An arginine on a helix of the target, a cytidine deaminase from Chloroflexota, marked one end of the site addressed by this nanobody. From there the site ran along the helix, through a hydrophobic stretch to a polar end, with a short strand alongside.

Target sequence: MVQPNVIDERKLNALKVLASQSAQNAYAPYSRYKVGAAVLVEDGRIYGGCNIENAAYPSGICAERVAIFKAVEAGHRKIIALAVSTANGGSPCGACRQVMREFLDDDTPIFILNGVGELVEEMKFSDLLPRSFGPEDLQISA

Starting nanobody: QVQLVETGGGLVQPGGSLRLSCTASGFTGDIFYMTWYRQAPGKQRELVAVIFTEYDQINYTDSVRGRFTISRDNTKNMVYLQMNSLKPEDTAVYYCNVDKADSWGQGTQVTVSS

Folding the sequences together gives this model.
């Protein structure tokens, strides 16, 4: 097997499986809208997350952020792929896009899945949040 | 071609335990993930548990978390599902799968009767 820095299809399928299974664990009693996400880090580990609603709606957290925060808490700082699964193939919210900006590169692949695990759309992170504020904007000298 | 053989099902009382086994054969190379699914009468097949082989990362559907344990034997391409505290709603045909498979095995029937 050639070992470039591309994601092989088997890791992509594992990412999709984890995103879909994580959606089944959602705590969404108010919307009934279950979202799952999974992130792939440089060493090949994957971390899943689900949305966790709150009666005070602004206190809820999206699946993408749960997955990212688990990976970061485990010591990782670079996410090389992300999948999100929703019933209707919805796109990440704006707050999640800004959190992604901190840990994903512009060319990092994003996979949008529907509720049966089918790929709806593949895009690069920069397609979700172009010309975004990021860590380099806080540097005076690079 | 990939062959999947599930065993270990049976009839059990609520609160009981069963251990399912699955052998995957007929392929070359490494398996990247192994799964258990179940299908109750009149329902869609649902994912129950998955183990990702690279670091043995595991995930469960919420309804079985804390009661079921997935595990594997690397040397034999076997995956197991230890099912404890069984409930009538766990009644289903259980299927394993692996990332190399493009078809299902026969499954193993689990019946939890009250």
């Amino acid at each position: 097997m050639v070992q470039p820095n591309v994601i092989d299809e088997r890791k992509l399928n594992a990412l999709k499986v984890l995103a879909s299974q994580s959606a089944q664990n959602a705590y969404a009693p108010y919307s009934r809208y279950k979202v799952g996400a999974a992130v792939l880090v440089e060493d090949g580990r994957i971390y899943g997350g689900c949305n966790i609603e709150n009666a005070a709606y602004p206190s809820g957290i999206c699946a993408e952020r749960v997955a990212i925060f688990k990976a970061v808490e485990a010591g990782h700082r670079k996410i090389i792929a992300l999948a999100v699964s929703t019933a209707n193939g919805g796109s990440p919210c704006g707050a999640c896009r800004q959190v992604m900006r901190e840990f994903l590169d512009d060319d990092t692949p994003i996979f949008i899945l529907n509720g049966v695990g089918e790929l709806v759309e593949e895009m690069k992170f920069s397609d979700l949040l172009p010309r975004s504020f990021g860590p380099e904007d806080l540097q005076i000298s690079a | 071609q990939v062959q999947l053989v599930e065993t270990g099902g049976g009839l059990v009382q609520p609160g009981g335990s069963l251990r399912l086994s699955c052998t995957a054969s007929g392929f070359t190379g490494d398996i990247f993930y192994m799964t258990w699914y179940r299908q109750a009468p009149g329902k869609q097949r649902e994912l129950v548990a998955v183990i990702f082989t690279e670091y043995d990362q595991i995930n469960y559907t919420d309804s079985v978390r804390g009661r079921f344990t997935i595990s594997r034997d690397n040397t034999k391409n076997m995956v197991y599902l230890q099912m404890n505290s069984l409930k009538p709603e766990d009644t289903a045909v259980y299927y394993c799968n692996v990332d190399k498979a493009d078809s299902w095995g026969q499954g193993t029937q689990v019946t939890v009767s009250s």

Residues are numbered sequentially along each chain, not by an antibody scheme. All structures and effects on binding were computed, and are plausible estimates rather than measurements. Each mutant was built from and compared with the reference, the best design up to that point.

## Mutant 1

Asp99Ser gave a predicted loss of affinity. The binder's Asp99, in CDR3, had formed a salt bridge with target Arg10, which neutral serine cannot do. The mutant could not be placed reliably on the target, so the lost charge pairing was only a likely cause.

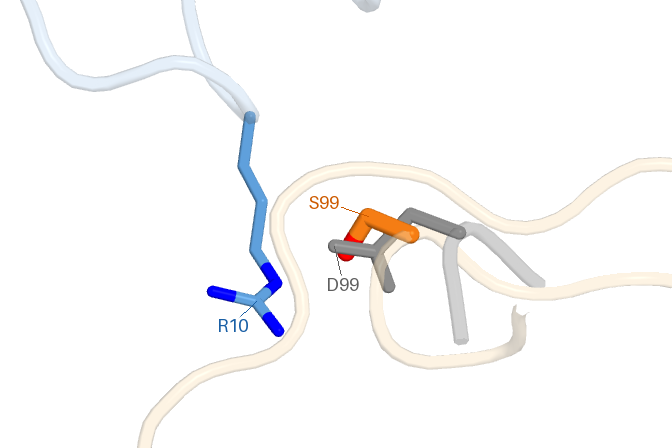
Asp99Ser beside Arg10, with the old side chain in gray, the new one in orange and the target in blue. Throughout, dashed lines are the polar contacts of just the one model drawn; the text follows the consensus of the predictions, so the two can differ.

## Mutant 2

Predicted affinity decreased with Tyr33Gly. This CDR1 tyrosine had lain against Asn13, Ala14 and Val17 of the target helix. No dependable binding mode emerged, probably because glycine left that largely nonpolar patch uncovered.

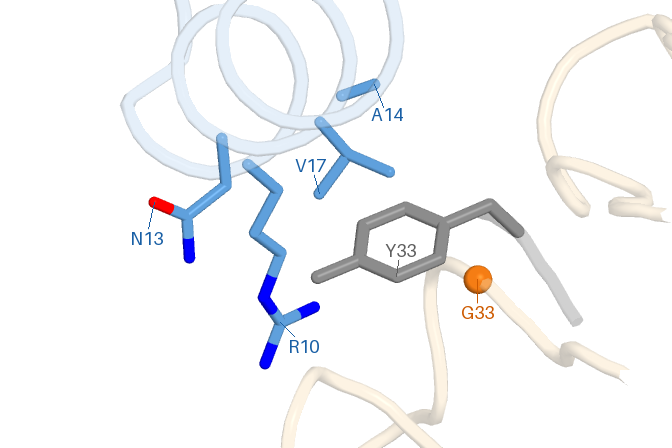
Tyr33Gly with target Arg10, Asn13, Ala14 and Val17.

## Mutant 3

The predicted effect of Phe32Arg/Phe52Tyr was negative. The binder's Phe32 had rested on target Arg10, Lys11 and Ala14, and its Phe52 on Ala14, Leu18 and Ile46. The mutant's placement was uncertain. Charge repulsion at the first position or a hydroxyl in the hydrophobic patch at the second could have been responsible.

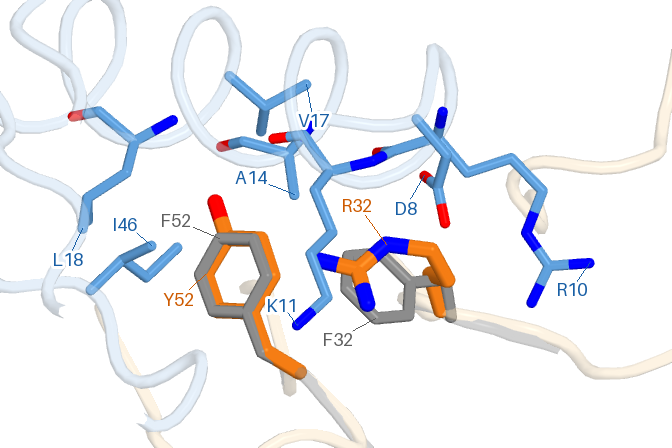
Phe32Arg/Phe52Tyr laid onto the reference pose, with target residues including Arg10, Lys11, Ala14, Leu18 and Ile46.

## Mutant 4

Tyr33Glu led to a predicted loss. A carboxylate replaced the ring that had covered target Asn13, Ala14 and Val17, and the complex was no longer modelled with confidence. Although target Arg10 lay nearby, this patch apparently suited a ring better than a charge.

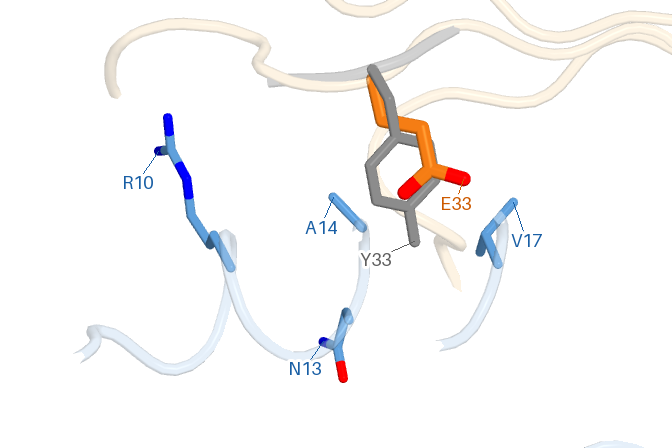
Tyr33Glu laid onto the reference pose, with target Arg10, Asn13, Ala14 and Val17.

## Mutant 5

With Tyr33Asp, predicted affinity fell. The shorter acid also left the binding mode unresolved. Like glycine and glutamate, it presumably could not replace the ring's broad contact with target Ala14 and Val17.

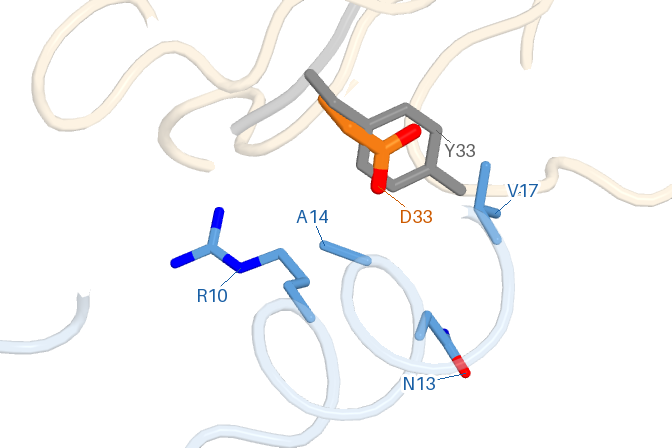
Tyr33Asp with target Arg10, Asn13, Ala14 and Val17.

## Mutant 6

Phe52Trp had a negative predicted effect. The CDR2 phenylalanine had sat among target Ala14, Leu18 and Ile46, and the mutant found no reliable fit. Since tryptophan is also aromatic and largely nonpolar, its greater bulk was the likelier problem.

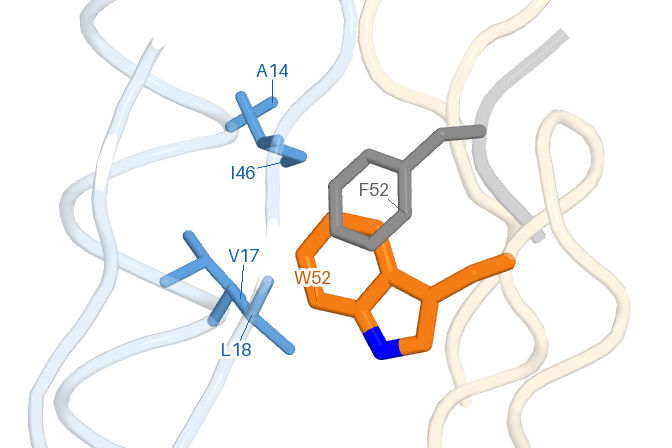
Phe52Trp with target Ala14, Val17, Leu18 and Ile46.

## Mutant 7

A loss was predicted for Phe32Met/Tyr33Asp. It removed both CDR1 rings that had covered the target helix from Arg10 to Val17, and the docking became uncertain. Tyr33Asp had been unfavorable alone, so the methionine could not be judged separately.

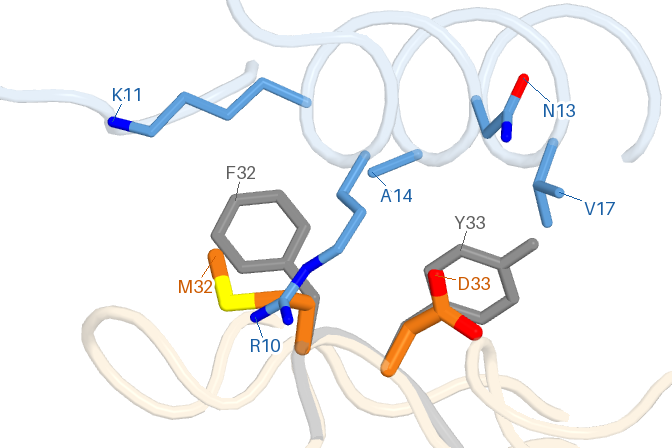
Phe32Met/Tyr33Asp laid onto the reference pose, with target Arg10, Lys11, Asn13, Ala14 and Val17.

## Mutant 8

Gln57Asp lowered predicted affinity. The CDR2 glutamine had lain along target Arg45 and hydrogen-bonded to the backbone of Ile46. No trustworthy complex was obtained. Aspartate might have paired with the arginine, but it is shorter and lacks an amide donor, which may have cost the backbone bond.

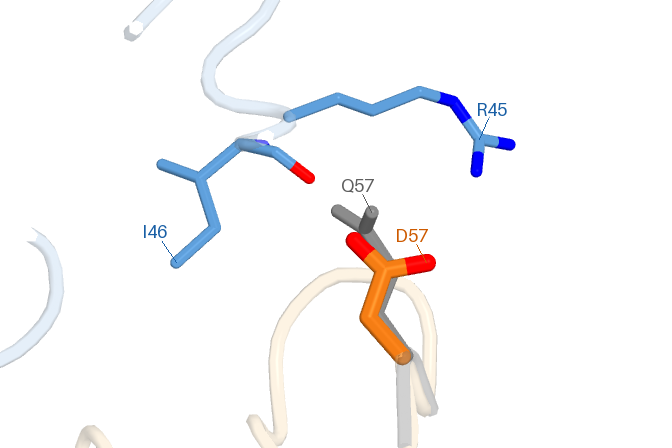
Gln57Asp laid onto the reference pose, with target Arg45 and Ile46.

## Mutant 9

Tyr33Phe/Val50Thr produced a predicted gain and became the reference. The binder's Phe33 stayed on target Ala14 and Val17 but left Asn13. In CDR2, Val50 had touched target Val17, whereas the similarly sized Thr50 lay against Gln21 and hydrogen-bonded to it.

Elsewhere, the binder's Phe52 reached target Val17 and its Phe32 left Ala14. Its Asn59 gave up Leu18 and a backbone bond to Gln21, but bonded to Asn25. The threonine's hydroxyl plausibly helped, although neither mutation was tested alone.

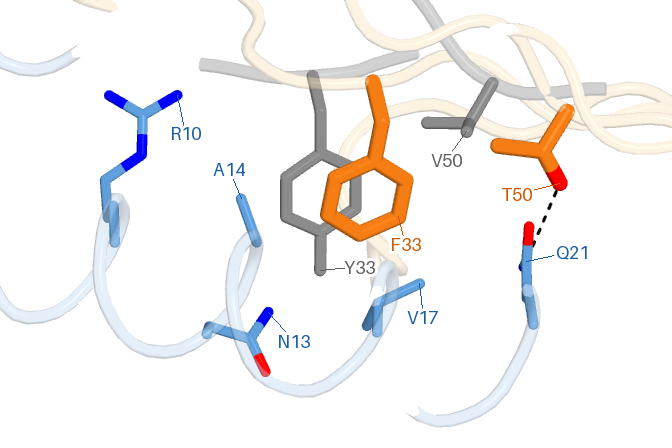
Tyr33Phe/Val50Thr with target Arg10, Asn13, Ala14, Val17 and Gln21.

## Mutant 10

Phe52Gly caused a large predicted loss. The ring had covered target Ala14, Val17, Leu18 and Ile46, and without it the nanobody had no well-defined placement. Together with the tryptophan result, this suggested a space that needed filling but had a size limit.

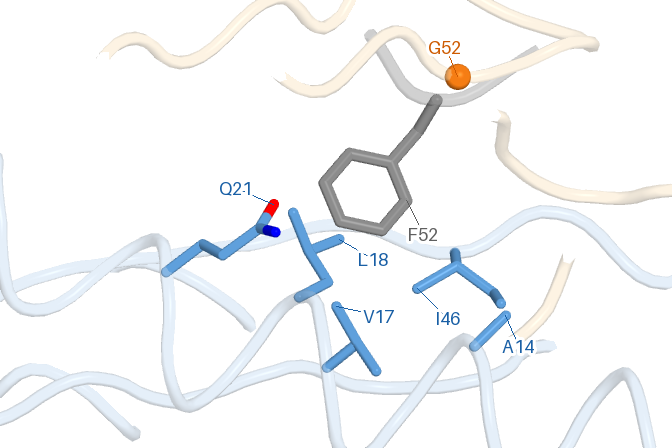
Phe52Gly with target Ala14, Val17, Leu18, Gln21 and Ile46.

## Mutant 11

Thr28Ile/Asp99Glu left predicted affinity essentially unchanged and was not retained. Glu99 preserved the salt bridge to target Arg10. In CDR1, Thr28 had made a backbone hydrogen bond to that arginine, whereas Ile28 only grazed it, and the binder's Phe27 came to rest against it. Either acid seemed able to serve at position 99.

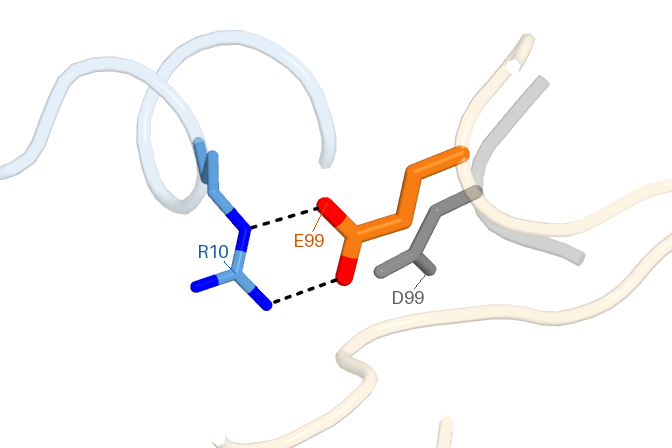
The Asp99Glu mutation with target Arg10.

## Mutant 12

For Glu54Leu, the predicted effect was negative. The CDR2 glutamate had formed a salt bridge with target Lys11, while the leucine leaned on Ile46 instead. The binder's Asn59 also gained a hydrogen bond to target Gln21, but the new contacts apparently did not make up for the charge pair.

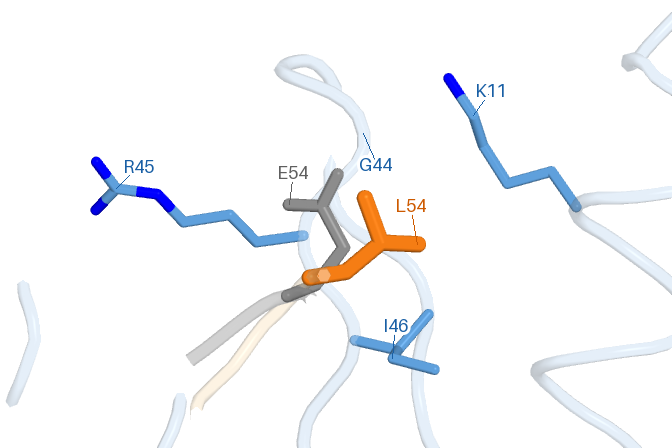
Glu54Leu with target Lys11, Gly44, Arg45 and Ile46.

## Mutant 13

Asn59His brought a large predicted gain and was carried forward. The CDR2 asparagine had touched target Gln21 and hydrogen-bonded to Asn25. The histidine instead lay against Leu18, and the nanobody shifted on the target.

The binder's Phe32, Phe33 and Leu47 gained contact with target Ala14, Asn13 and Val17, respectively. Its Thr50 no longer packed against Gln21, and its Phe52 left Val17 and Leu18. The benefit may have come from this overall reseating as much as from the flat ring covering the leucine.

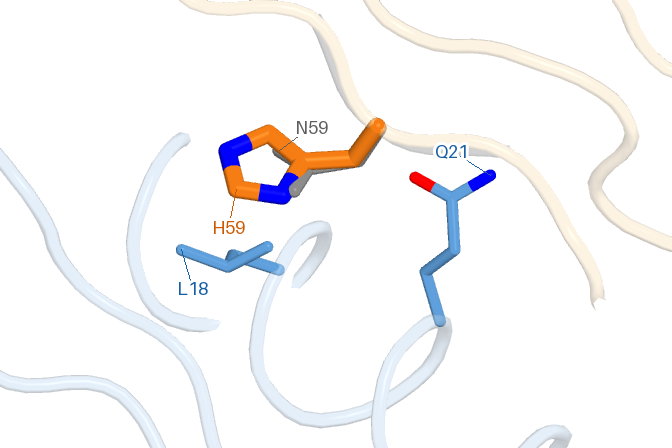
Asn59His with target Leu18 and Gln21, the old binder laid onto the new pose.

## Mutant 14

Predicted affinity dropped sharply with His59Gln. The glutamine kept the contact with target Leu18, added one with Gln21 and hydrogen-bonded to Asn25. The binder's Phe52 regained Val17 and Leu18, and its Thr28 backbone bonded to Arg10.

However, the framework lost its hold. The binder's Leu47 left target Val17, and the backbone bonds from Leu47 to Gln24 and from Val48 to Gln21 disappeared. Both amides tried at position 59 reached for Asn25 and fared much worse than histidine, suggesting that the seating of the nanobody mattered more than this residue's own contacts.

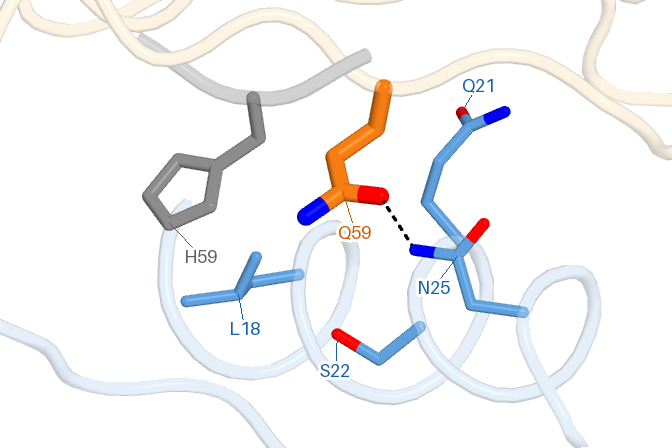
His59Gln with target Leu18, Gln21, Ser22 and Asn25.

## Mutant 15

Phe52Ile increased predicted affinity and was kept. In the shifted pose, Phe52 had touched target Ala14 and Ile46, and the isoleucine retained only Ala14. The binder's Thr50 gained contact with target Leu18 and its Thr61 hydrogen-bonded to Gln21, while its Lys100 left Lys16. A smaller side chain that was still hydrophobic may have let the neighbors settle closer without leaving the gap expected of glycine.

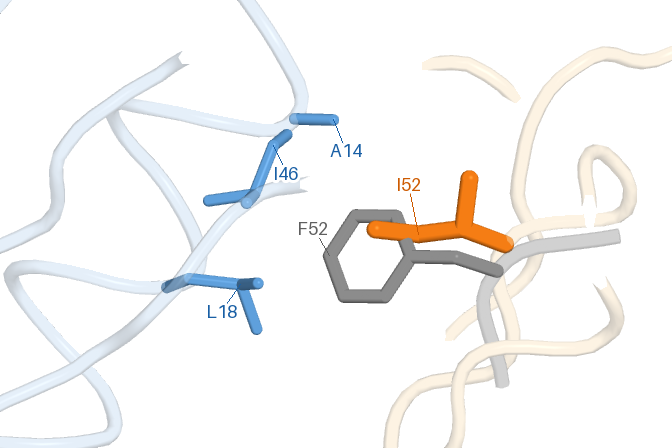
Phe52Ile with target Ala14, Leu18 and Ile46.

## Mutant 16

Phe32Tyr yielded a predicted gain and was adopted. The tyrosine lay against target Arg10, Lys11 and Ala14, just as the phenylalanine had, so the contacts did not explain the improvement. A hydroxyl may simply have suited this charged edge of the site.

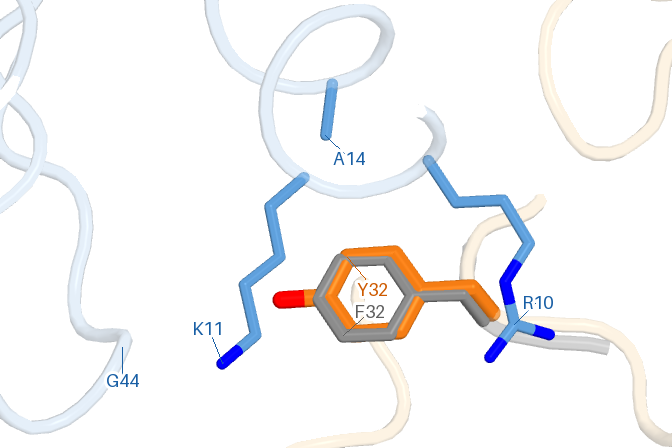
Phe32Tyr with target Arg10, Lys11, Ala14 and Gly44.

## The resulting design

The best design carried Phe32Tyr/Tyr33Phe/Val50Thr/Phe52Ile/Asn59His. Its interface was modelled with confidence, and its predicted affinity was far above that of the starting nanobody.

Final sequence: QVQLVETGGGLVQPGGSLRLSCTASGFTGDIYFMTWYRQAPGKQRELVATIITEYDQIHYTDSVRGRFTISRDNTKNMVYLQMNSLKPEDTAVYYCNVDKADSWGQGTQVTVSS

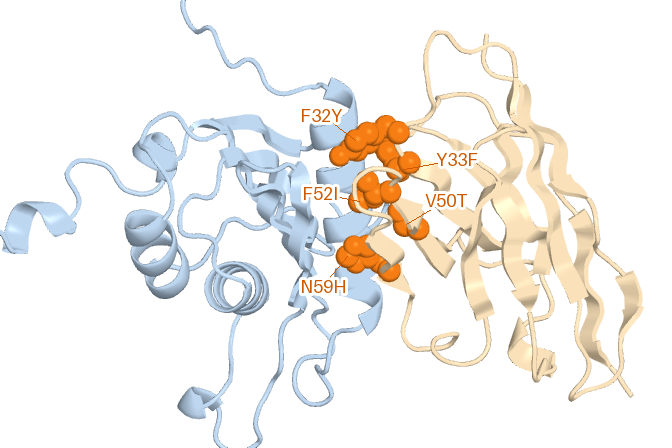
The final complex, with the target in pale blue, the binder in pale orange and the mutated side chains as orange spheres.

## What the predictions favored

Along the target helix, the predictions favored aromatic rings at binder positions 32 and 33, with tyrosine against Arg10 and Lys11 and phenylalanine over Asn13, Ala14 and Val17. Target Leu18 was finally covered by the binder's Thr50, Ile52 and His59. Position 52 did best with a medium-sized hydrophobic side chain, and position 59 with histidine. Thr50 also bonded to target Gln21, although it was only introduced together with Phe33.

Around this core, the predictions favored Glu54 opposite target Lys11, and Gln57 along target Arg45 and the Ile46 backbone. An acid was preferred at binder position 99, although its salt bridge to Arg10 was absent from the final model. Framework residues 47, 48 and 60 to 62 hydrogen-bonded to target Gln21, Gln24 and Asn25, largely through backbone atoms.

The predictions argued against glycine or acids at binder position 33, glycine or tryptophan at 52, leucine at 54, aspartate at 57, amides at 59 and serine at 99. Extra local contacts were not enough when they came at the expense of a salt bridge or the framework's hold on the helix.